Antibody mutants against the ribosomal protease Prp

The surface this antibody covered on Prp, a ribosomal processing cysteine protease from Bacillaceae, ran across helices, a neighbouring strand and nearby loops. It offered hydrophobic side chains, exposed backbone and a scattering of mostly acidic charges.

The target sequence: MTKITIERIKDGRIGSFKISGHAFFSDYGTDIVCAGISAVSVGTVNALEAICHIDSEINTVIDEKKGFLKYQLPVDLNDDDMQKAQLILEAMIVSLQTIAASYGDYVTINE

The starting antibody Fv, with its heavy and light variable domains: VH: QVQLVQSGAEVKKPGASVKVSCKGSGYTKSNGYYHWVRQAPGQRLEWIGEIETGYGRSKYNQKFKGRVTLTVDISASTAYMELSSLRSEDTAVYYCARTRFFFGLVIWGQGTLVTVSS VL: DVVMTQSPLSLPVTPGEPASISCRSSQSYENKNANKPANWYLQKPGQSPQLLIYGLEFEASGVPDRFSGSGSGTDFTLKISRVEAEDVGVYYCMQKLNGKKTFGQGTKVEIK

Antibody residues carry H: or L: for their chain, and residues without a prefix belong to Prp. Numbering is sequential along each chain and follows no antibody scheme. Every structure and every effect on binding here came from computation, with nothing measured. Each mutant was built on the best design so far, the template, and compared with it.

The first mutant combined H:Tyr33Lys with H:Phe102Leu. The tyrosine, in CDR-H1, had hydrogen-bonded to Glu49, while the phenylalanine, in CDR-H3, had lain against Val42, Val45, Ser56, Thr60 and Ile62. With these mutations, the antibody was predicted to hold Prp more firmly, and it became the template. H:Lys33 formed a salt bridge with Glu49, the smaller H:Leu102 touched Ser56, Glu57 and Thr60, and H:Phe101 picked up Val45. The new charge pair was a plausible source of the gain, though neither mutation was tested alone.

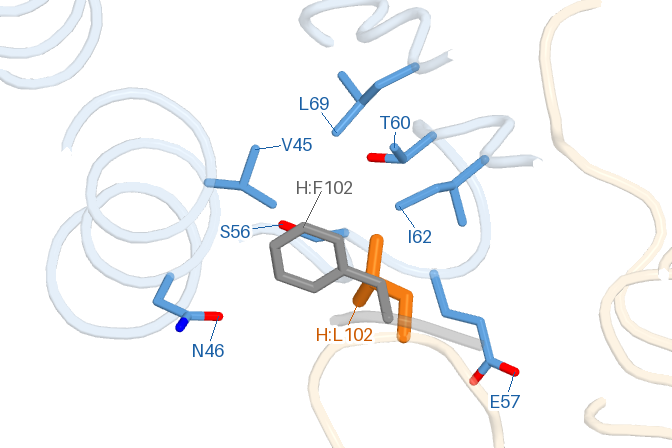
H:Phe102Leu near Val45, Ser56 and Thr60, with the old side chain in gray, the new one in orange and Prp residues in blue. The close-ups each come from a single predicted structure, whose polar contacts are dashed; a bond that most other predictions lack is treated as absent in the text.

Next came L:Asn39Phe in CDR-L1 and L:Ser61Thr in CDR-L2, where the old residues had only grazed Glu57 and Glu64, respectively. This mutant showed reduced predicted binding and was set aside. L:Thr61 hydrogen-bonded to Glu64, but L:Phe39 found no lasting partner, L:Asn35 lost its bond to the Thr60 backbone and L:Pro37 left Ile58. The bulky ring may have disturbed CDR-L1.

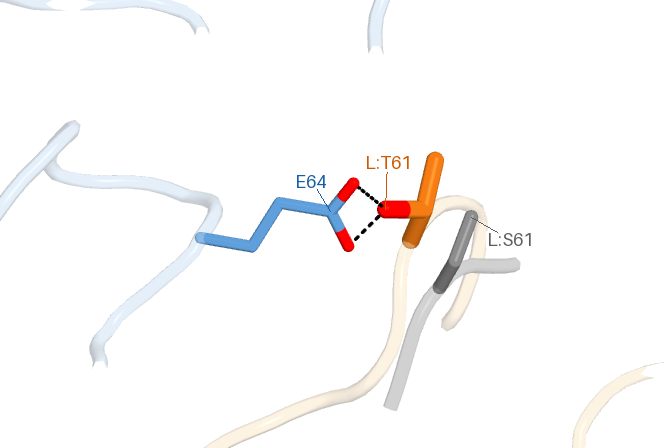
L:Ser61Thr beside Glu64.

H:Leu102Phe was then paired with L:Asn33Tyr in CDR-L1. The leucine had touched Ser56, Glu57 and Thr60, and the asparagine had just brushed Ile58 and Gln72. Against the template, the mutant won on predicted affinity, and both mutations were kept. The restored ring again reached Val42, Val45 and Ile62, while L:Tyr33 settled against Ile58. Either aromatic residue could have helped by covering hydrophobic surface.

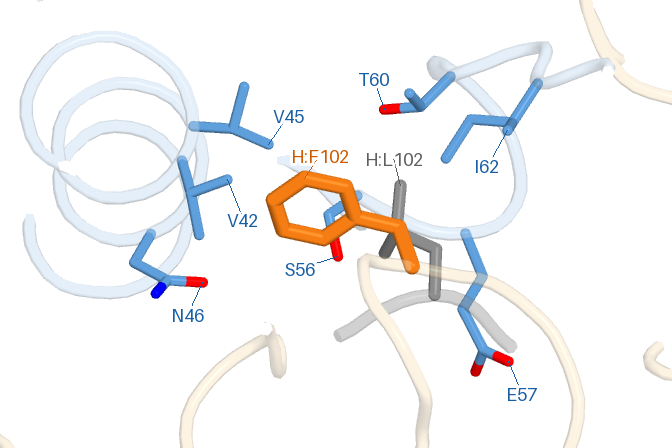
H:Leu102Phe among Val42, Val45, Ser56, Thr60 and Ile62.

Another mutant carried H:Lys33Ala and L:Tyr54Phe. The lysine had paired with Glu49, and the tyrosine, a framework residue, had rested on Ile62 while hydrogen-bonding to the backbone of Ile62 and Glu64. The antibody was now predicted to hold Prp far less firmly, so the template stayed. No reliable bound arrangement emerged. Removing a charge and a hydroxyl together probably cost polar anchors on both chains.

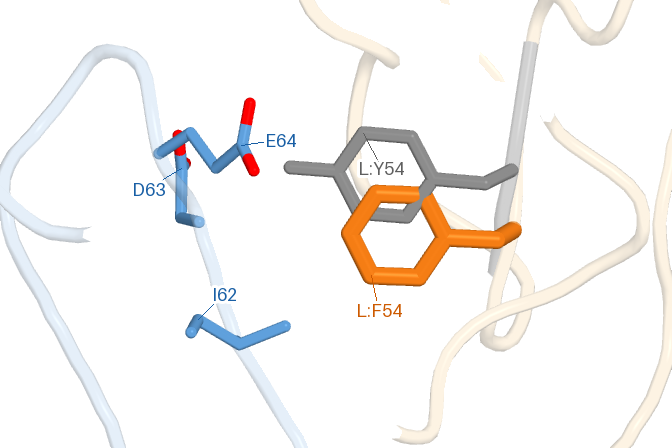
L:Tyr54Phe beside Ile62, Asp63 and Glu64.

L:Asn35Ser and L:Ser61Met followed. The CDR-L1 asparagine had bonded to the backbone of Glu57, Ile58 and Thr60 and touched Val61, whereas the serine had scarcely reached Glu64. This mutant showed improved computed binding and became the template. L:Ser35 concentrated its hydrogen bonds on the backbone of Glu57 and Ile58, and neighbouring L:Ala34 gained contact with Asn59. L:Met61 lay along Glu64 and Lys65, whose charged tips sit on hydrocarbon stems that a methionine can cover. The gain may have come from that packing, a better-seated CDR-L1, or both.

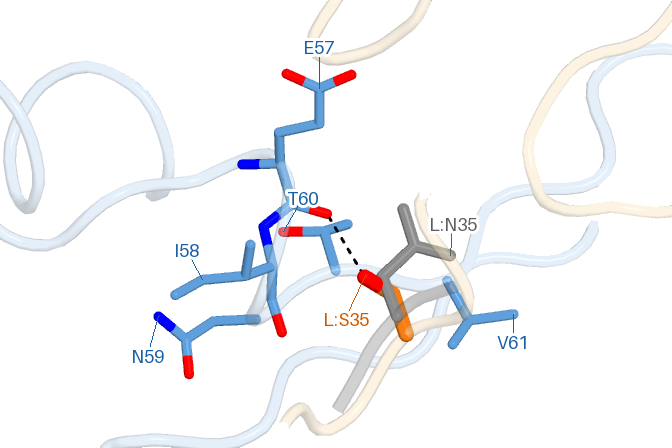
L:Asn35Ser along the stretch from Glu57 to Val61.

H:Arg100His in CDR-H3 was tried with L:Met61Arg. The arginine had formed a salt bridge with Glu64, and the methionine had covered Glu64 and Lys65. The mutant lost to the template on predicted affinity. H:His100 made no persistent contact, while L:Arg61 turned toward Phe25 and paired with Asp27. Those new interactions apparently did not repay what was given up around Glu64.

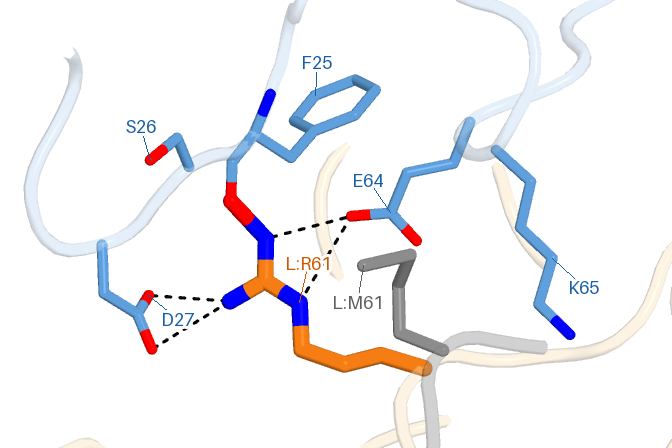
L:Met61Arg with Phe25, Asp27, Glu64 and Lys65.

The next pair was H:Arg57Glu and H:Phe101Leu. The CDR-H2 arginine had hydrogen-bonded to His53 and the backbone of Glu49 and Ala50, and the CDR-H3 phenylalanine had touched Val42. With these mutations, the modelled grip on Prp weakened, and neither was kept. H:Glu57 only skimmed His53, and H:Leu101 moved to Phe25 and Ile62. Glutamate cannot donate hydrogen bonds as arginine does, and its charge was probably unwelcome near Glu49, though the lost ring may also have mattered.

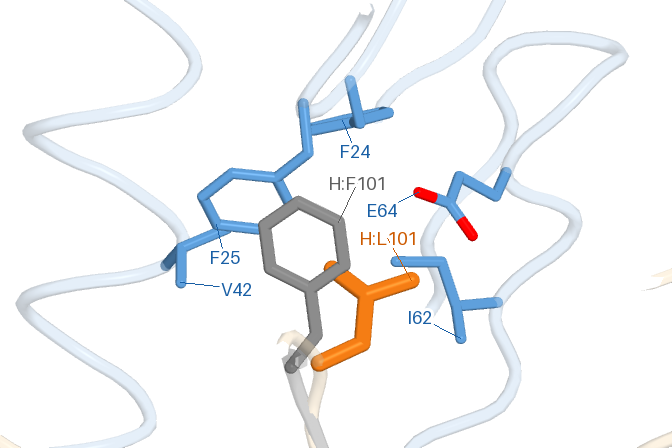
H:Phe101Leu near Phe25, Val42 and Ile62.

H:Phe103Arg and L:Phe58Lys replaced a CDR-H3 ring that had rested on Ile62 and Glu64 and a CDR-L2 ring that had rested on Val61 and Asp63. The mutant showed greatly reduced predicted binding and was dropped. It could not be placed on Prp with confidence. Despite its acidic residues, this strand seemed to need hydrophobic cover more than extra positive charge.

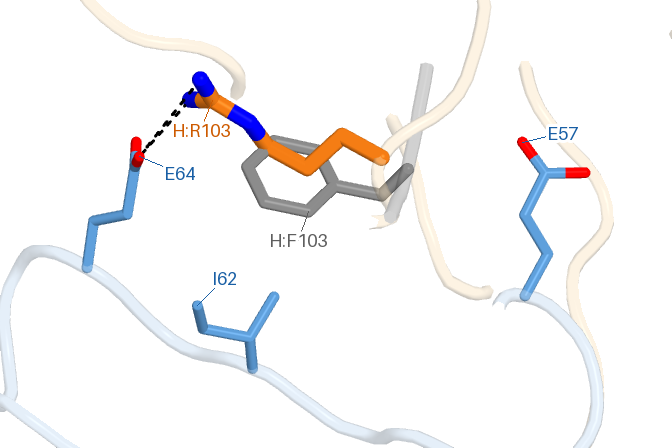
H:Phe103Arg with Glu57, Ile62 and Glu64.

H:Phe102Leu returned alongside L:Ser35Asn. The phenylalanine had contacted Val42, Val45, Ser56 and Thr60, and the serine had bonded to the backbone of Glu57 and Ile58. This mutant lost on computed affinity, leaving the template in place. H:Leu102 let go of both valines, although H:Phe101 spread onto Val45, Ile62 and Leu69. L:Asn35 reached Thr60 and Val61 again, and L:Lys96 stopped leaning on Glu57. With gains as well as losses, the contacts did not clearly explain the result.

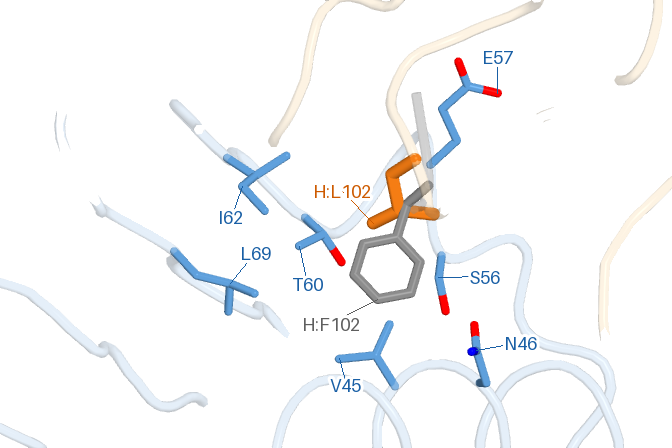
H:Phe102Leu near Val45, Ser56, Glu57 and Thr60.

H:Phe102Leu was also combined with L:Ala34Phe. The heavy-chain ring had sat against Val42 and Val45, while the CDR-L1 alanine had touched Asn59 and Gln72 and shared a backbone hydrogen bond with Ile58. The antibody was predicted to hold Prp much less firmly, and the pair was discarded. H:Leu102 kept the valines but lost Ser56 and Thr60. L:Phe34 spread over Asn59, Thr60, Val61, Lys70 and Gln72, yet lacked the bond to Ile58. The large ring may have pried the loop away from the target's backbone.

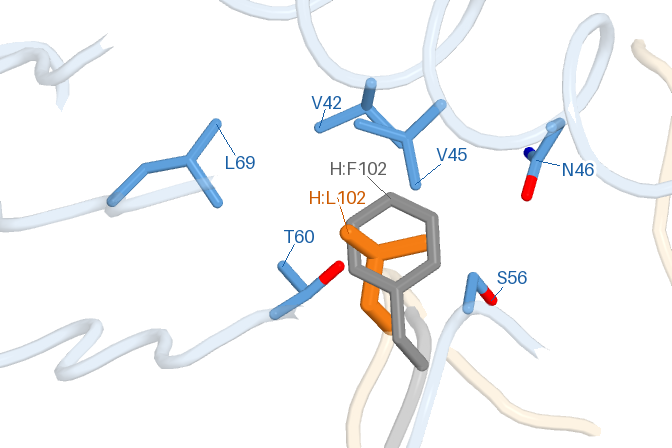
H:Phe102Leu with Val42, Val45, Ser56 and Thr60.

H:Tyr55Asn and L:Tyr54Asn changed a tyrosine on each chain. The first, in CDR-H2, had covered Ala50 and Ile51, and the second had bonded to the backbone of Ile62 and Glu64. The mutant showed sharply reduced binding in the prediction and was not kept. There was no trustworthy pose to inspect, but asparagine was probably too short and polar to reproduce either tyrosine's reach and packing.

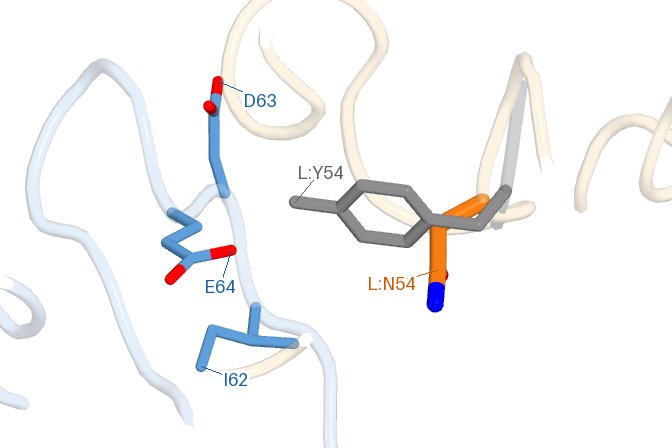
L:Tyr54Asn beside Ile62, Asp63 and Glu64, with the mutant laid onto the template's pose.

L:Tyr33Asn came with L:Glu59Arg. The tyrosine had leaned on Ile58, and the CDR-L2 glutamate had formed a salt bridge with Lys65. Against the template, the mutant lost on expected affinity. L:Asn33 still touched Ile58, but L:Arg59 put a positive charge beside Lys65. Turning attraction into repulsion was a likely cost, and a new salt bridge from L:Lys32 to Asp76 did not appear to offset it.

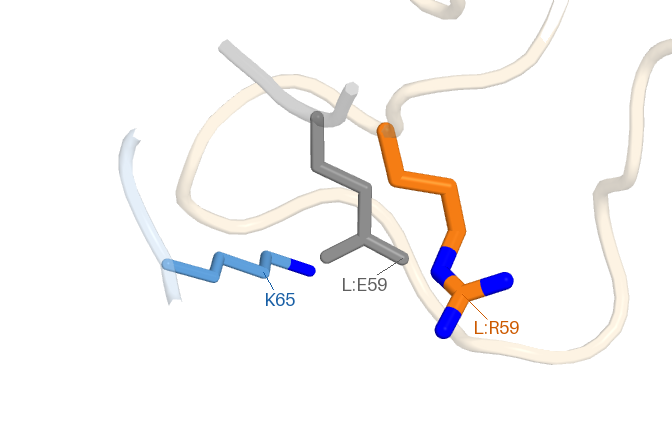
L:Glu59Arg beside Lys65.

H:Phe101Ile was paired with L:Lys96Pro. The phenylalanine had touched Val42, and the CDR-L3 lysine had bridged to Asp55 and Glu57. With these mutations, the modelled hold on Prp loosened, and the template stood. H:Ile101 shifted to Phe24 and Phe25, while H:Phe102 lost Ser56 and H:Phe103 lost Glu64. L:Pro96 stayed against Glu57 but had no charge to offer. Both the missing salt bridges and the rearranged CDR-H3 could have contributed.

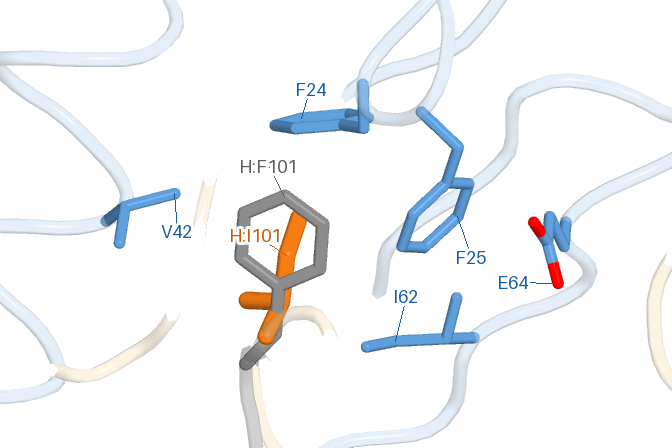
H:Phe101Ile near Phe24, Phe25 and Val42.

H:Arg57Ala was then tested with L:Tyr54Asn. The arginine had engaged Glu49, Ala50 and His53, and the tyrosine had engaged Ile62 and Glu64. This mutant showed far weaker predicted binding and was set aside, with its position on Prp left uncertain. Every mutant that replaced L:Tyr54 had now fallen steeply, which suggested that its backbone hydrogen bonds mattered, although each also carried a heavy-chain mutation.

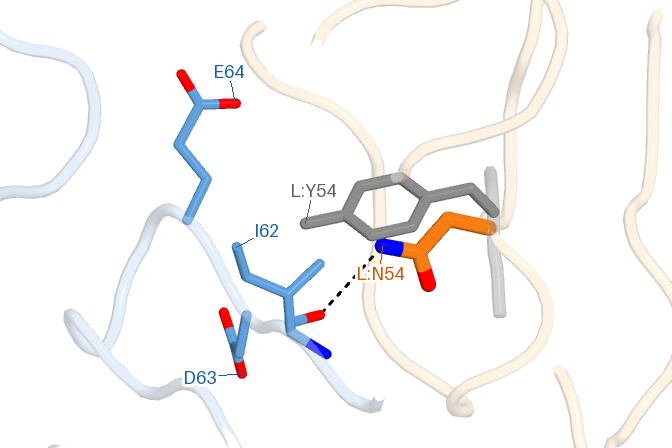
L:Tyr54Asn with Ile62, Asp63 and Glu64.

Another pairing joined H:Phe102Leu to L:Phe58Glu. The heavy-chain ring had occupied the patch around Val42 and Val45, and the light-chain ring had covered Val61 and Asp63. The mutant lost heavily to the template on predicted affinity and gave no dependable model of the complex. A glutamate here would plausibly both uncover Val61 and repel Asp63.

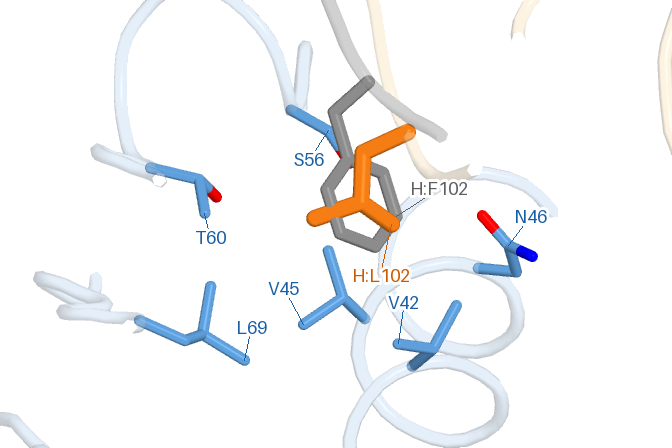
H:Phe102Leu among Val42, Val45, Thr60 and Leu69.

H:Phe102Leu was next combined with L:Met61Ser. The phenylalanine had touched Val42, Val45, Ser56 and Thr60, and the methionine had lain along Glu64 and Lys65. The antibody was predicted to hold Prp about as firmly as before, and the template was retained. H:Leu102 kept Ser56 and Thr60, and L:Ser61 hardly reached Glu64. H:Phe101 extended onto Val45, Ile62 and Leu69, perhaps compensating. The tie hinted that the earlier losses involving H:Phe102Leu owed much to its partner mutations.

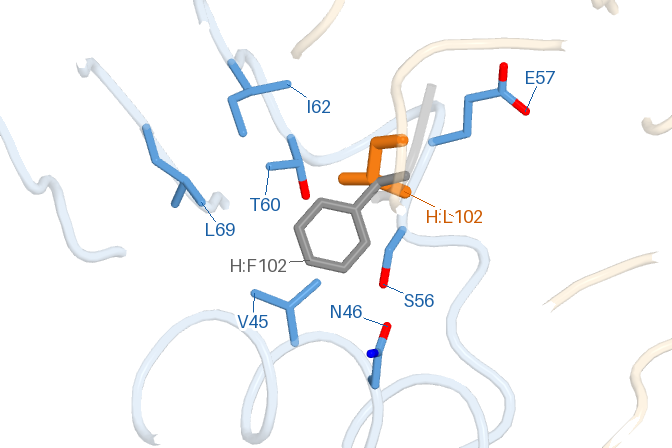
H:Phe102Leu near Val45, Ser56, Thr60, Ile62 and Leu69.

The best design overall carried H:Tyr33Lys, L:Asn33Tyr, L:Asn35Ser and L:Ser61Met, with H:Phe102 as in the starting antibody. Its predicted binding was far better than at the start, and its interface was modelled with confidence.

Its sequence: VH: QVQLVQSGAEVKKPGASVKVSCKGSGYTKSNGKYHWVRQAPGQRLEWIGEIETGYGRSKYNQKFKGRVTLTVDISASTAYMELSSLRSEDTAVYYCARTRFFFGLVIWGQGTLVTVSS VL: DVVMTQSPLSLPVTPGEPASISCRSSQSYENKYASKPANWYLQKPGQSPQLLIYGLEFEAMGVPDRFSGSGSGTDFTLKISRVEAEDVGVYYCMQKLNGKKTFGQGTKVEIK

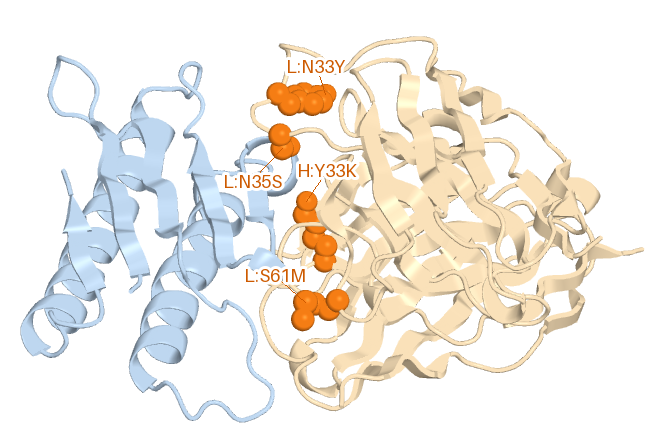
The whole final complex, with Prp in pale blue, the antibody in pale orange and the side chains that differ from the start as orange spheres.

Because the mutations came in pairs, the lessons for single positions remain inferences. The predictions favored a hydrophobic centre, with H:Phe101, H:Phe102 and H:Phe103 over Val42, Val45 and Ile62, and L:Phe58 on Val61, although leucine was sometimes tolerated at H:102. They also favored hydrogen bonds to Prp's exposed backbone, from L:Tyr54, H:Arg57 and the small residues L:Ala34 and L:Ser35. H:Tyr55, L:Tyr33 and L:Met61 added packing, with the methionine apparently dispensable.

Around that centre, the predictions favored matched charges: H:Lys33 for Glu49, H:Arg100 for Glu64, L:Lys96 for Asp55 and Glu57, and L:Glu59 for Lys65. They argued against removing or reversing those charges, putting charged residues in place of the rings at H:103 and L:58, adding bulk at L:34 or L:39, and giving up the tyrosine at L:54.